# A minibinder against a ToxN/AbiQ family toxin

The target was a ToxN/AbiQ family toxin from a type III toxin-antitoxin system of Bacilli.

Target sequence: MNFLNDSIAFYEIDNDYIEYLYQVDSNVYYHPSYRATIKPYVGILVDIGNIKYFIPLTSAKEKHKEQRMQSRDYLMIYDLVDKNSNEKNAIYRDHPNLLDKKYHILAVLDIRKMIPVVEGAYKKIEFKTLELNYQFLFYKEHEFCKSKQDKIILDASKIYSKTIAKGSALSKFHCDYVALEKALQNYK

Starting minibinder, 65 residues: MEELYEMFSPAQKRYLRKLFRKYYGKDEAKLRRELKFFLDTVQWVHGVSVDIDEAVDWFTRRFGQ

Modelled complex:
């Protein structure tokens, strides 16, 4: 399993496509109650075998102050900042050992919610068109994901293998990759 | 890939460091990290064809009042 191209890039998913998959599996990361809100679904692409998978990237939220830092189901993306840092709306979390530092949670890569994609269902984000602060934020997230590339690939592969093995006791929070892969064949 | 910083002349490098020193004072380690982070981001988004005036414009917008 490898990332697309030689480096990690961020992609948007077509809203009609993700809505289609949501109708197949309600565990797909999609909020039908917010259809009037035009908010892009952003993430990265990985290859599992011959199939591209989209792993959604979500913004930091209050729940991430207490959520487990290490997990196979997600990658918590953070910066290590000075204890007295106080950016507006930032999600901070105490560092257990470094008294002069704290975590600034930037985003979460929700590996368990990965979905298969086909050509035409996604497009690469052009960072030149984003507000300047998002360019710097995405660069931090890009470098973090790059530094954890082996972990992302391993965790995605293990989650996929567990899900496709019949009799798995996976939680209802993981997508049904077999069902979604079958649905791919009917979308175009 | 060539780093954007290495494409600037010595005079241009001094100018950028002067701008960053305004915000990071005498903390040379922090200044180096922040200057590198800034230029790495600009290179990642816009490539190595960015000139000094464009870099200064983006610095000003990032740290603007």
């Amino acid at each position: 399993m490898n990332f697309l191209n030689d480096s990690i890039a961020f992609y948007e998913i077509d809203n009609d496509y993700i809505e289609y998959l949501y109708q197949v599996d309600s565990n797909v990361y999609y909020h039908p109650s917010y259809r009037a809100t035009i908010k892009p679904y952003v993430g990265i692409l990985v290859d599992i075998g011959n199939i591209k998978y989209f792993i959604p990237l979500t913004s930091a939220k209050e729940k991430h102050k207490e959520q487990r830092m290490q997990s196979r189901d997600y990658l918590m993306i953070y910066d290590l900042v000075d204890k007295n840092s106080n950016e507006k709306n930032a999600i901070y979390r105490d560092h257990p050992n470094l008294l002069d530092k704290k975590y600034h949670i930037l985003a979460v890569l929700d590996i368990r919610k990965m979905i298969p994609v086909v050509e035409g269902a996604y497009k690469k984000i052009e960072f030149k068109t984003l507000e300047l602060n998002y360019q710097f934020l995405f660069y931090k997230e890009h470098e973090f994901c790059k530094s954890k590339q082996d972990k992302i690939i391993l965790d995605a592969s293990k989650i996929y293998s567990k899900t496709i093995a019949k009799g798995s006791a996976l939680s209802k929070f993981h997508c049904d990759y077999v069902a979604l892969e079958k649905a791919l064949q009917n979308y175009k | 890939m060539e780093e954007l910083y290495e494409m600037f002349s010595p005079a241009q490098k001094r100018y950028l460091r002067k701008l960053f020193r305004k915000y990071y004072g005498k903390d040379e380690a922090k200044l180096r990290r922040e200057l590198k982070f800034f230029l790495d981001t600009v290179q990642w988004v816009h490539g190595v064809s960015v000139d000094i005036d464009e870099a200064v414009d983006w610095f000003t917008r990032r740290f603007g009042q």

The starting site was a helical surface of the target, where Phe127, Leu132, Phe136, Phe138 and Tyr139 lay among Lys128, Gln135, Lys140 and His142. The binder met it with Phe37, Phe38, Asp40, Thr41, Trp44, Val45 and His46 from helix 3, and Trp58 and Arg62 from helix 4. All structures and binding outcomes here came from prediction, and none was measured.

## Round 1: Phe38 to histidine, Thr41 to proline

Histidine in place of Phe38, with proline in place of Thr41, ranked worse than the starting design. Both original residues had rested on the target's Phe136, and the variant had no reliable placement. Proline may have distorted helix 3, but the two mutations were not separated.

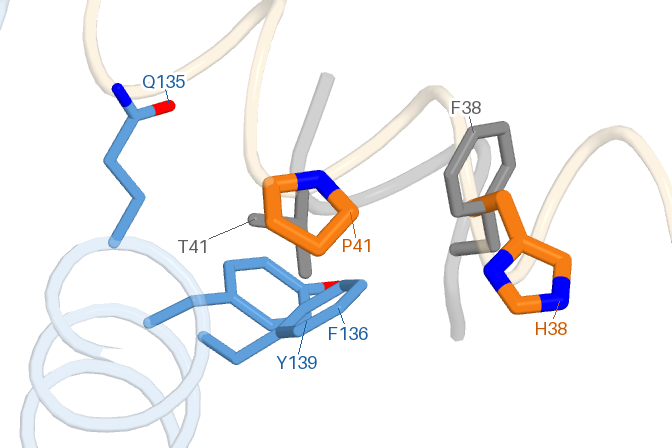
Proline in place of Thr41 and histidine in place of Phe38 (old side chains gray, new orange), near target Gln135, Phe136 and Tyr139 (blue). Each close-up shows one of several predicted models, with close polar atoms joined by dashes; only those that persist from model to model count as bonds in the text.

## Round 2: Val45 to asparagine

Asparagine in place of Val45 was predicted to weaken binding. Valine had nestled against the target's Phe127, Lys128 and Gln135, whereas asparagine gave no convincing complex. A polar amide probably paid too much for shedding water there.

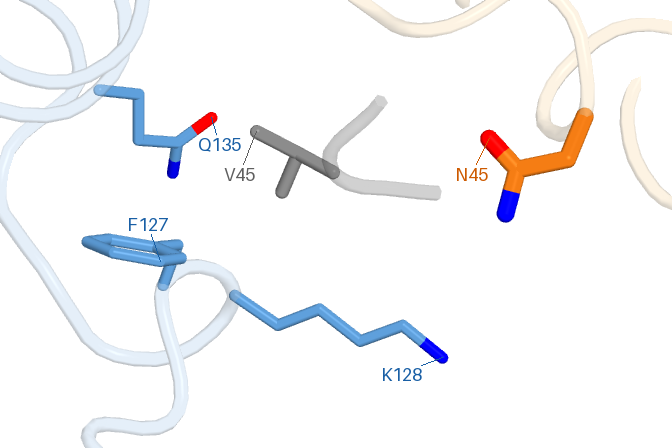
Asparagine in place of Val45, overlaid on the earlier pose, with target Phe127, Lys128 and Gln135.

## Round 3: Thr41 to lysine

With lysine in place of Thr41, the design ranked worse. Threonine had sat against the target's Phe136 and Tyr139, and without it the binder's position became uncertain. A long, charged side chain may have fitted poorly against these rings.

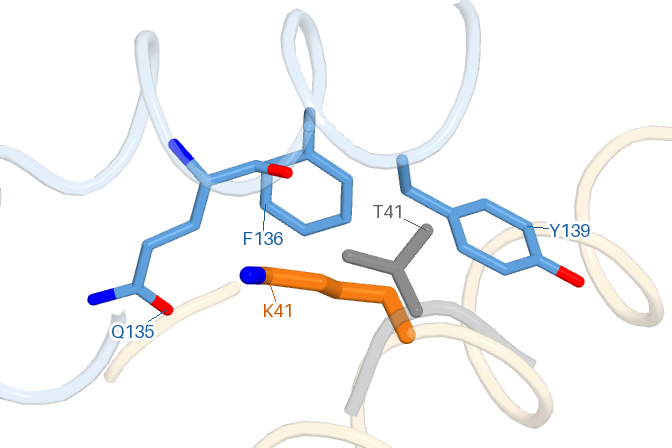
Lysine in place of Thr41, overlaid on the earlier pose, with target Gln135, Phe136 and Tyr139.

## Round 4: Arg61 to histidine

Histidine in place of Arg61 left the ranking about the same. Either residue, on helix 4, only grazed the target's Leu132, which suggested a peripheral position.

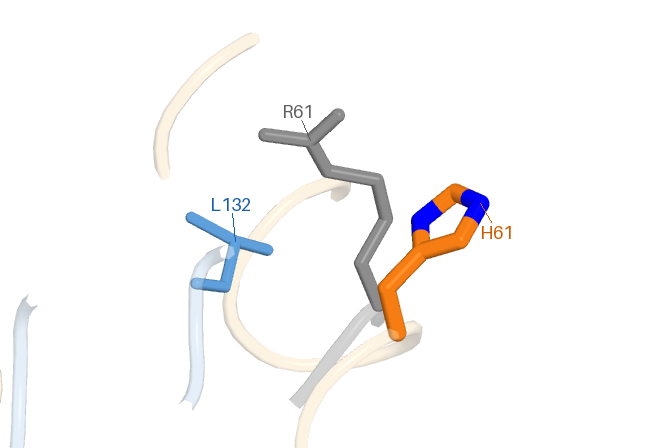
Histidine in place of Arg61, near target Leu132.

## Round 5: Val45 to glutamine

Glutamine in place of Val45 ranked worse. No dependable arrangement replaced valine's packing against the target's Phe127, Lys128 and Gln135. Amides of two lengths had now fared poorly, pointing to polarity as the likely problem.

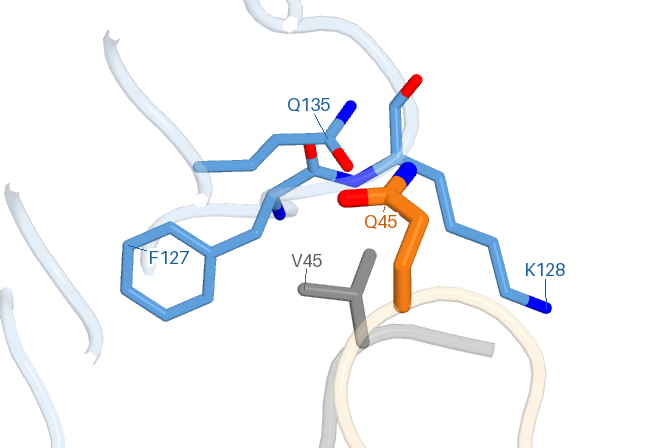
Glutamine in place of Val45, overlaid on the earlier pose, with target Phe127, Lys128 and Gln135.

## Round 6: Arg61 to isoleucine

Predicted binding was essentially unchanged by isoleucine in place of Arg61. It settled against the target's Leu132, which arginine had only brushed, but this extra nonpolar contact apparently counted for little.

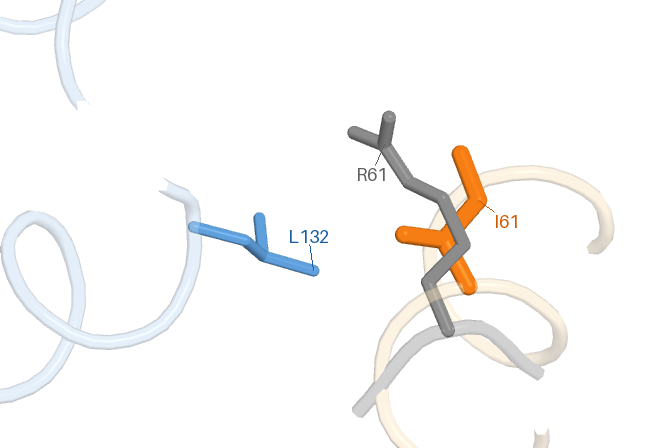
Isoleucine in place of Arg61, near target Leu132.

## Round 7: Asp40 to histidine

Histidine in place of Asp40 was predicted to weaken binding. Aspartate had lain against the target's Tyr139, and the variant could not be placed with confidence. The contacts did not reveal why.

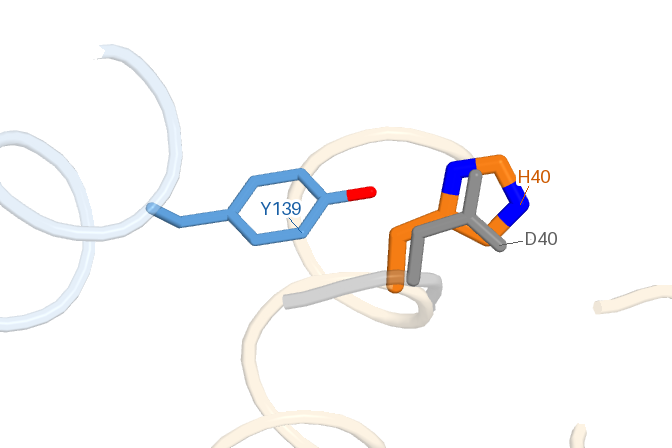
Histidine in place of Asp40, near target Tyr139.

## Round 8: Phe37 to isoleucine, Phe38 to glutamate

Combining isoleucine in place of Phe37 with glutamate in place of Phe38 ranked worse. Both rings had covered the target's Phe136, the first also reaching Tyr139 and Lys140, and no trustworthy complex remained. Lost aromatic packing, a charge beside a nonpolar surface, or both could have been responsible.

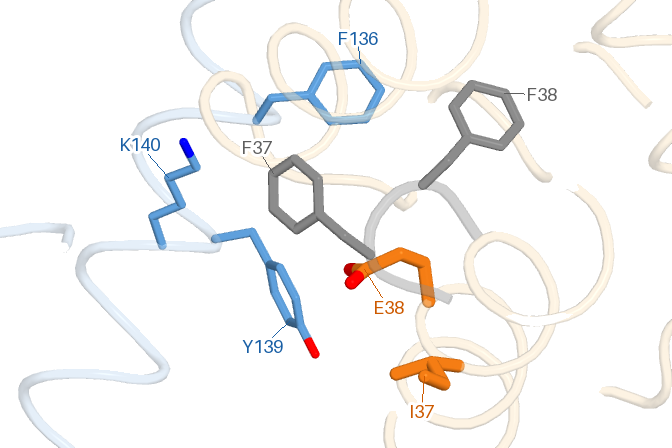
Isoleucine in place of Phe37 and glutamate in place of Phe38, overlaid on the earlier pose, with target Phe136, Tyr139 and Lys140.

## Round 9: Phe37 to tryptophan

Tryptophan in place of Phe37 ranked about level with the starting design, which remained the running best. The larger ring kept the contacts with the target's Phe136, Tyr139 and Lys140 and added a hydrogen bond to the Phe136 backbone, without evident benefit.

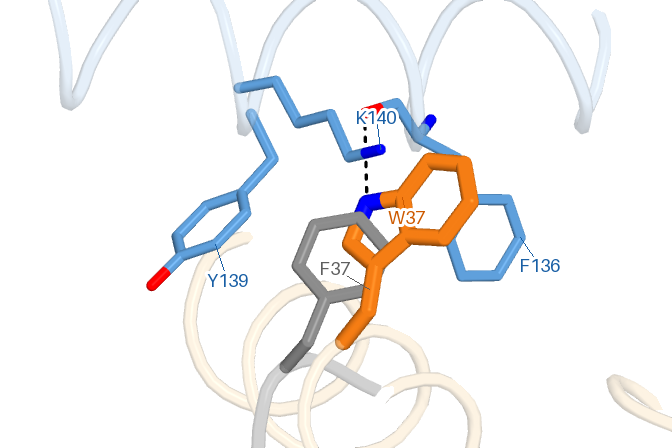
Tryptophan in place of Phe37, with target Phe136, Tyr139 and Lys140.

## Round 10: Val45 to methionine

Methionine in place of Val45 was predicted to strengthen binding greatly, and this design became the running best. Methionine kept valine's contacts with the target's Phe127 and Gln135 but left Lys128, and the binder shifted. Binder Gln12 gained a hydrogen bond to target Gln135, and binder Tyr15 met target Leu132 and Phe136, while binder Arg62 lost Phe136. The gain may have owed more to this recruitment of helix 2 than to methionine's own contacts.

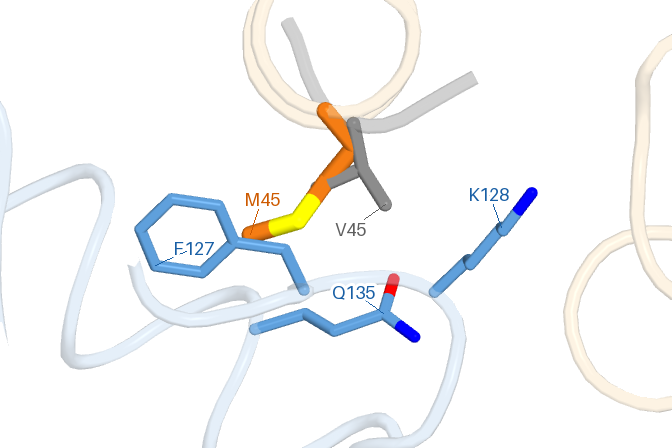
Methionine in place of Val45, with target Phe127, Lys128 and Gln135.

## Round 11: Gly47 to leucine

Leucine in place of Gly47 ranked far worse than the new running best. This loop glycine had formed a backbone-to-backbone hydrogen bond with the target's Leu4. Leucine made no lasting contact, and binder Ser49 lost its packing against target Asn2. Glycine can adopt backbone angles unfavorable to other residues, and the loop probably needed that freedom.

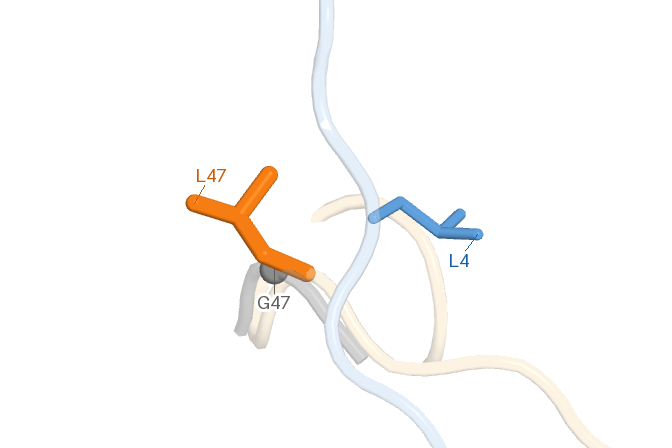
Leucine in place of Gly47, near target Leu4.

## Round 12: Phe38 to tryptophan, Trp44 to leucine

Tryptophan in place of Phe38, together with leucine in place of Trp44, was predicted to weaken binding sharply. Binder Phe38 had leaned on target Phe136. Binder Trp44 had lain among the target's Phe10, Phe127, Phe138, Tyr139 and His142, with hydrogen bonds to Asp6 and His142. The variant had no credible placement, perhaps through crowding at position 38 or the loss of a ring at 44.

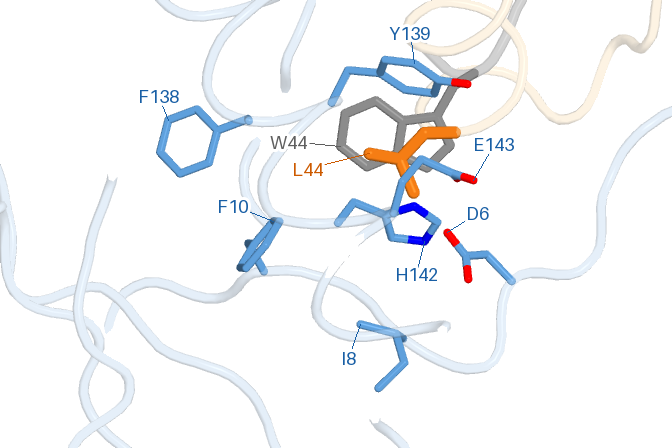
Leucine in place of Trp44, overlaid on the earlier pose, with target residues including Asp6, Phe10, Phe138, Tyr139 and His142.

## Round 13: Trp44 to phenylalanine

The ranking hardly moved with phenylalanine in place of Trp44, and tryptophan stayed. The smaller ring touched only the target's Tyr139 and His142 and made no hydrogen bonds. Aromatic packing against those residues therefore seemed sufficient.

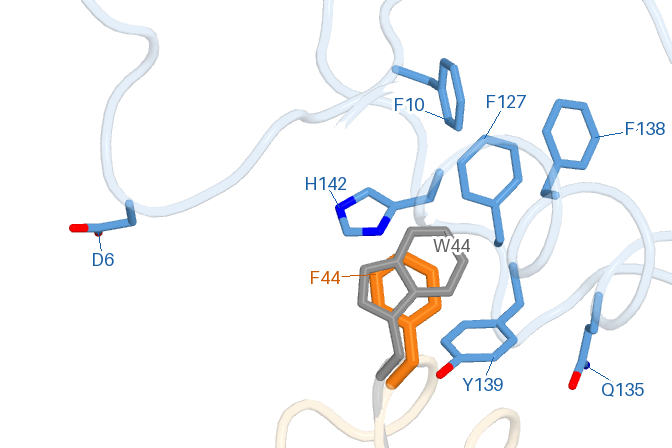
Phenylalanine in place of Trp44, with target residues including Asp6, Phe127, Phe138, Tyr139 and His142.

## Round 14: Leu4 and Gln12 to glutamate

Glutamate in place of both Leu4 and Gln12 of the binder ranked far worse. The leucine had only skimmed the target's Met1, whereas the glutamine had hydrogen-bonded to its Gln135. The variant's position was left unresolved. Disturbing that bond was a plausible cause, although either new charge could have contributed.

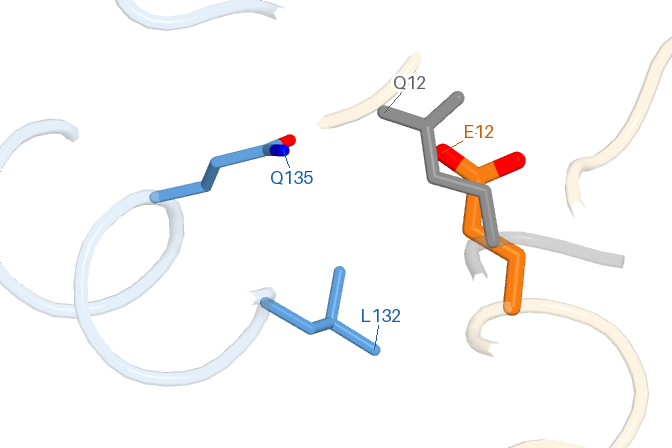
Glutamate in place of Gln12, near target Leu132 and Gln135.

## Round 15: Asp40 to lysine

Lysine in place of Asp40 was predicted to strengthen binding and was carried forward. Like aspartate, it lay against the target's Tyr139, while binder Trp44 lost its hydrogen bond to target His142. Lysine's long chain and positive charge may have suited the tyrosine ring better than aspartate or, in the earlier pose, histidine, but the contacts did not establish this.

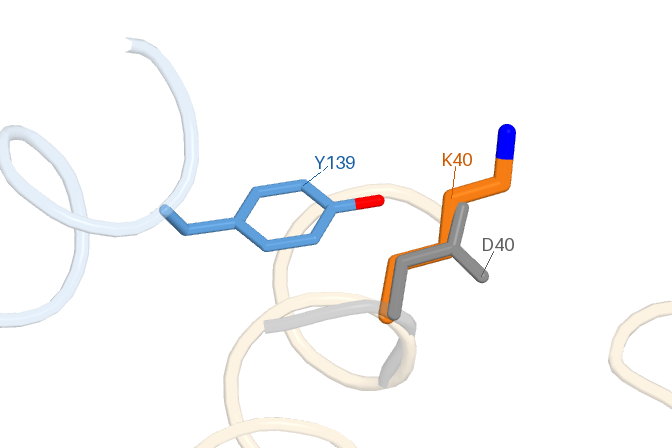
Lysine in place of Asp40, near target Tyr139.

## Round 16: Gln43 to methionine, Met45 to valine

Methionine in place of Gln43, with valine in place of Met45, ranked better and gave the next running best. Glutamine had made no consistent contact, and its replacement lightly touched the target's Leu4. Valine kept the target's Phe127 and Gln135 and regained Lys128, which binder His46 also met again. Neither mutation could be credited alone, but methionine at 45 was evidently dispensable in this setting.

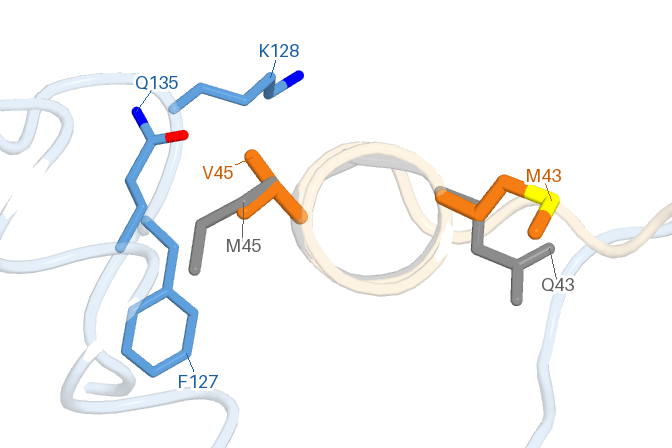
Valine in place of Met45 and methionine in place of Gln43, with target Phe127, Lys128 and Gln135.

## Round 17: Glu3 to asparagine, Leu4 to phenylalanine

Asparagine in place of Glu3 and phenylalanine in place of the binder's Leu4 made little difference to predicted binding and were not kept. Both helix 1 positions lost their faint contact with the target's Met1, and binder His46 left target Lys128, apparently at little cost.

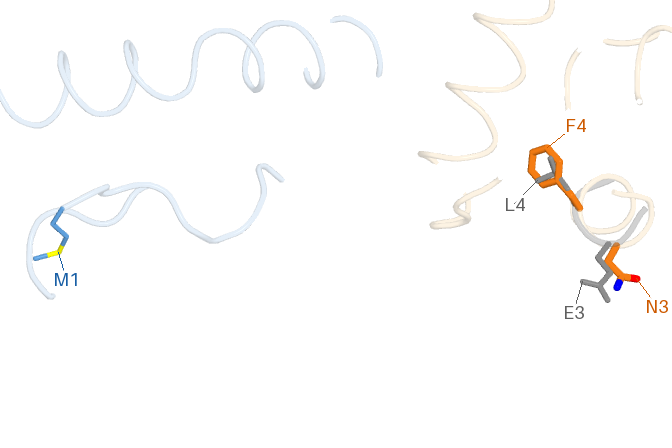
Phenylalanine in place of binder Leu4 and asparagine in place of Glu3, near target Met1.

## The final design

The best design overall came from round 16: MEELYEMFSPAQKRYLRKLFRKYYGKDEAKLRRELKFFLKTVMWVHGVSVDIDEAVDWFTRRFGQ

It ranked far better than the start and had a confidently predicted interface, yet differed only by lysine in place of Asp40 and methionine in place of Gln43. The helix 2 contacts that had appeared with Met45 persisted after valine returned, and binder Trp44 again hydrogen-bonded to target His142.

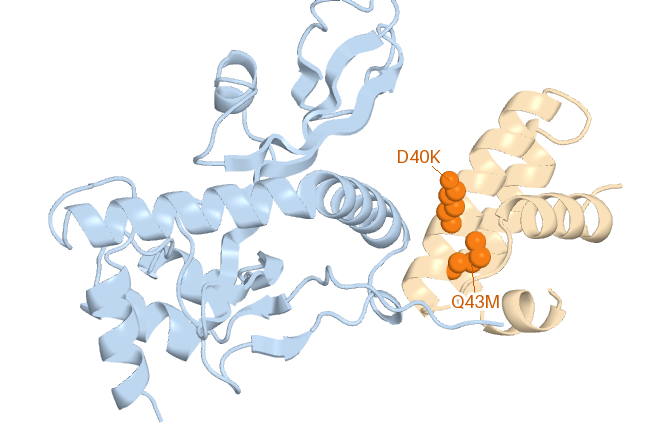
The final complex, with the target pale blue, the binder pale orange and the side chains that differ from the start as orange spheres.

## What this target wants from a binder

The predictions favored a helix laid across the target's Phe136 and Tyr139, with aromatic rings at binder positions 37, 38 and 44 and a compact threonine at 41. Phenylalanine and tryptophan served about equally at 37 and 44. Position 45 did best with nonpolar valine or methionine and position 40 with lysine, while methionine at 43 was supported only as part of a pair.

Around this core, the favored models set binder Gln12 against target Gln135, and binder Tyr15 against target Leu132 and Phe136. Binder Gly47 and Ser49 formed backbone hydrogen bonds to target Leu4 and Asn2, respectively. Mutations at binder position 61 offered little.

The predictions disfavored amides at binder position 45, lysine at 41, histidine at 40 and leucine at 47. They also disfavored the paired mutations that removed Phe38 or put glutamate at 4 and 12, although the share of each mutation remained unknown.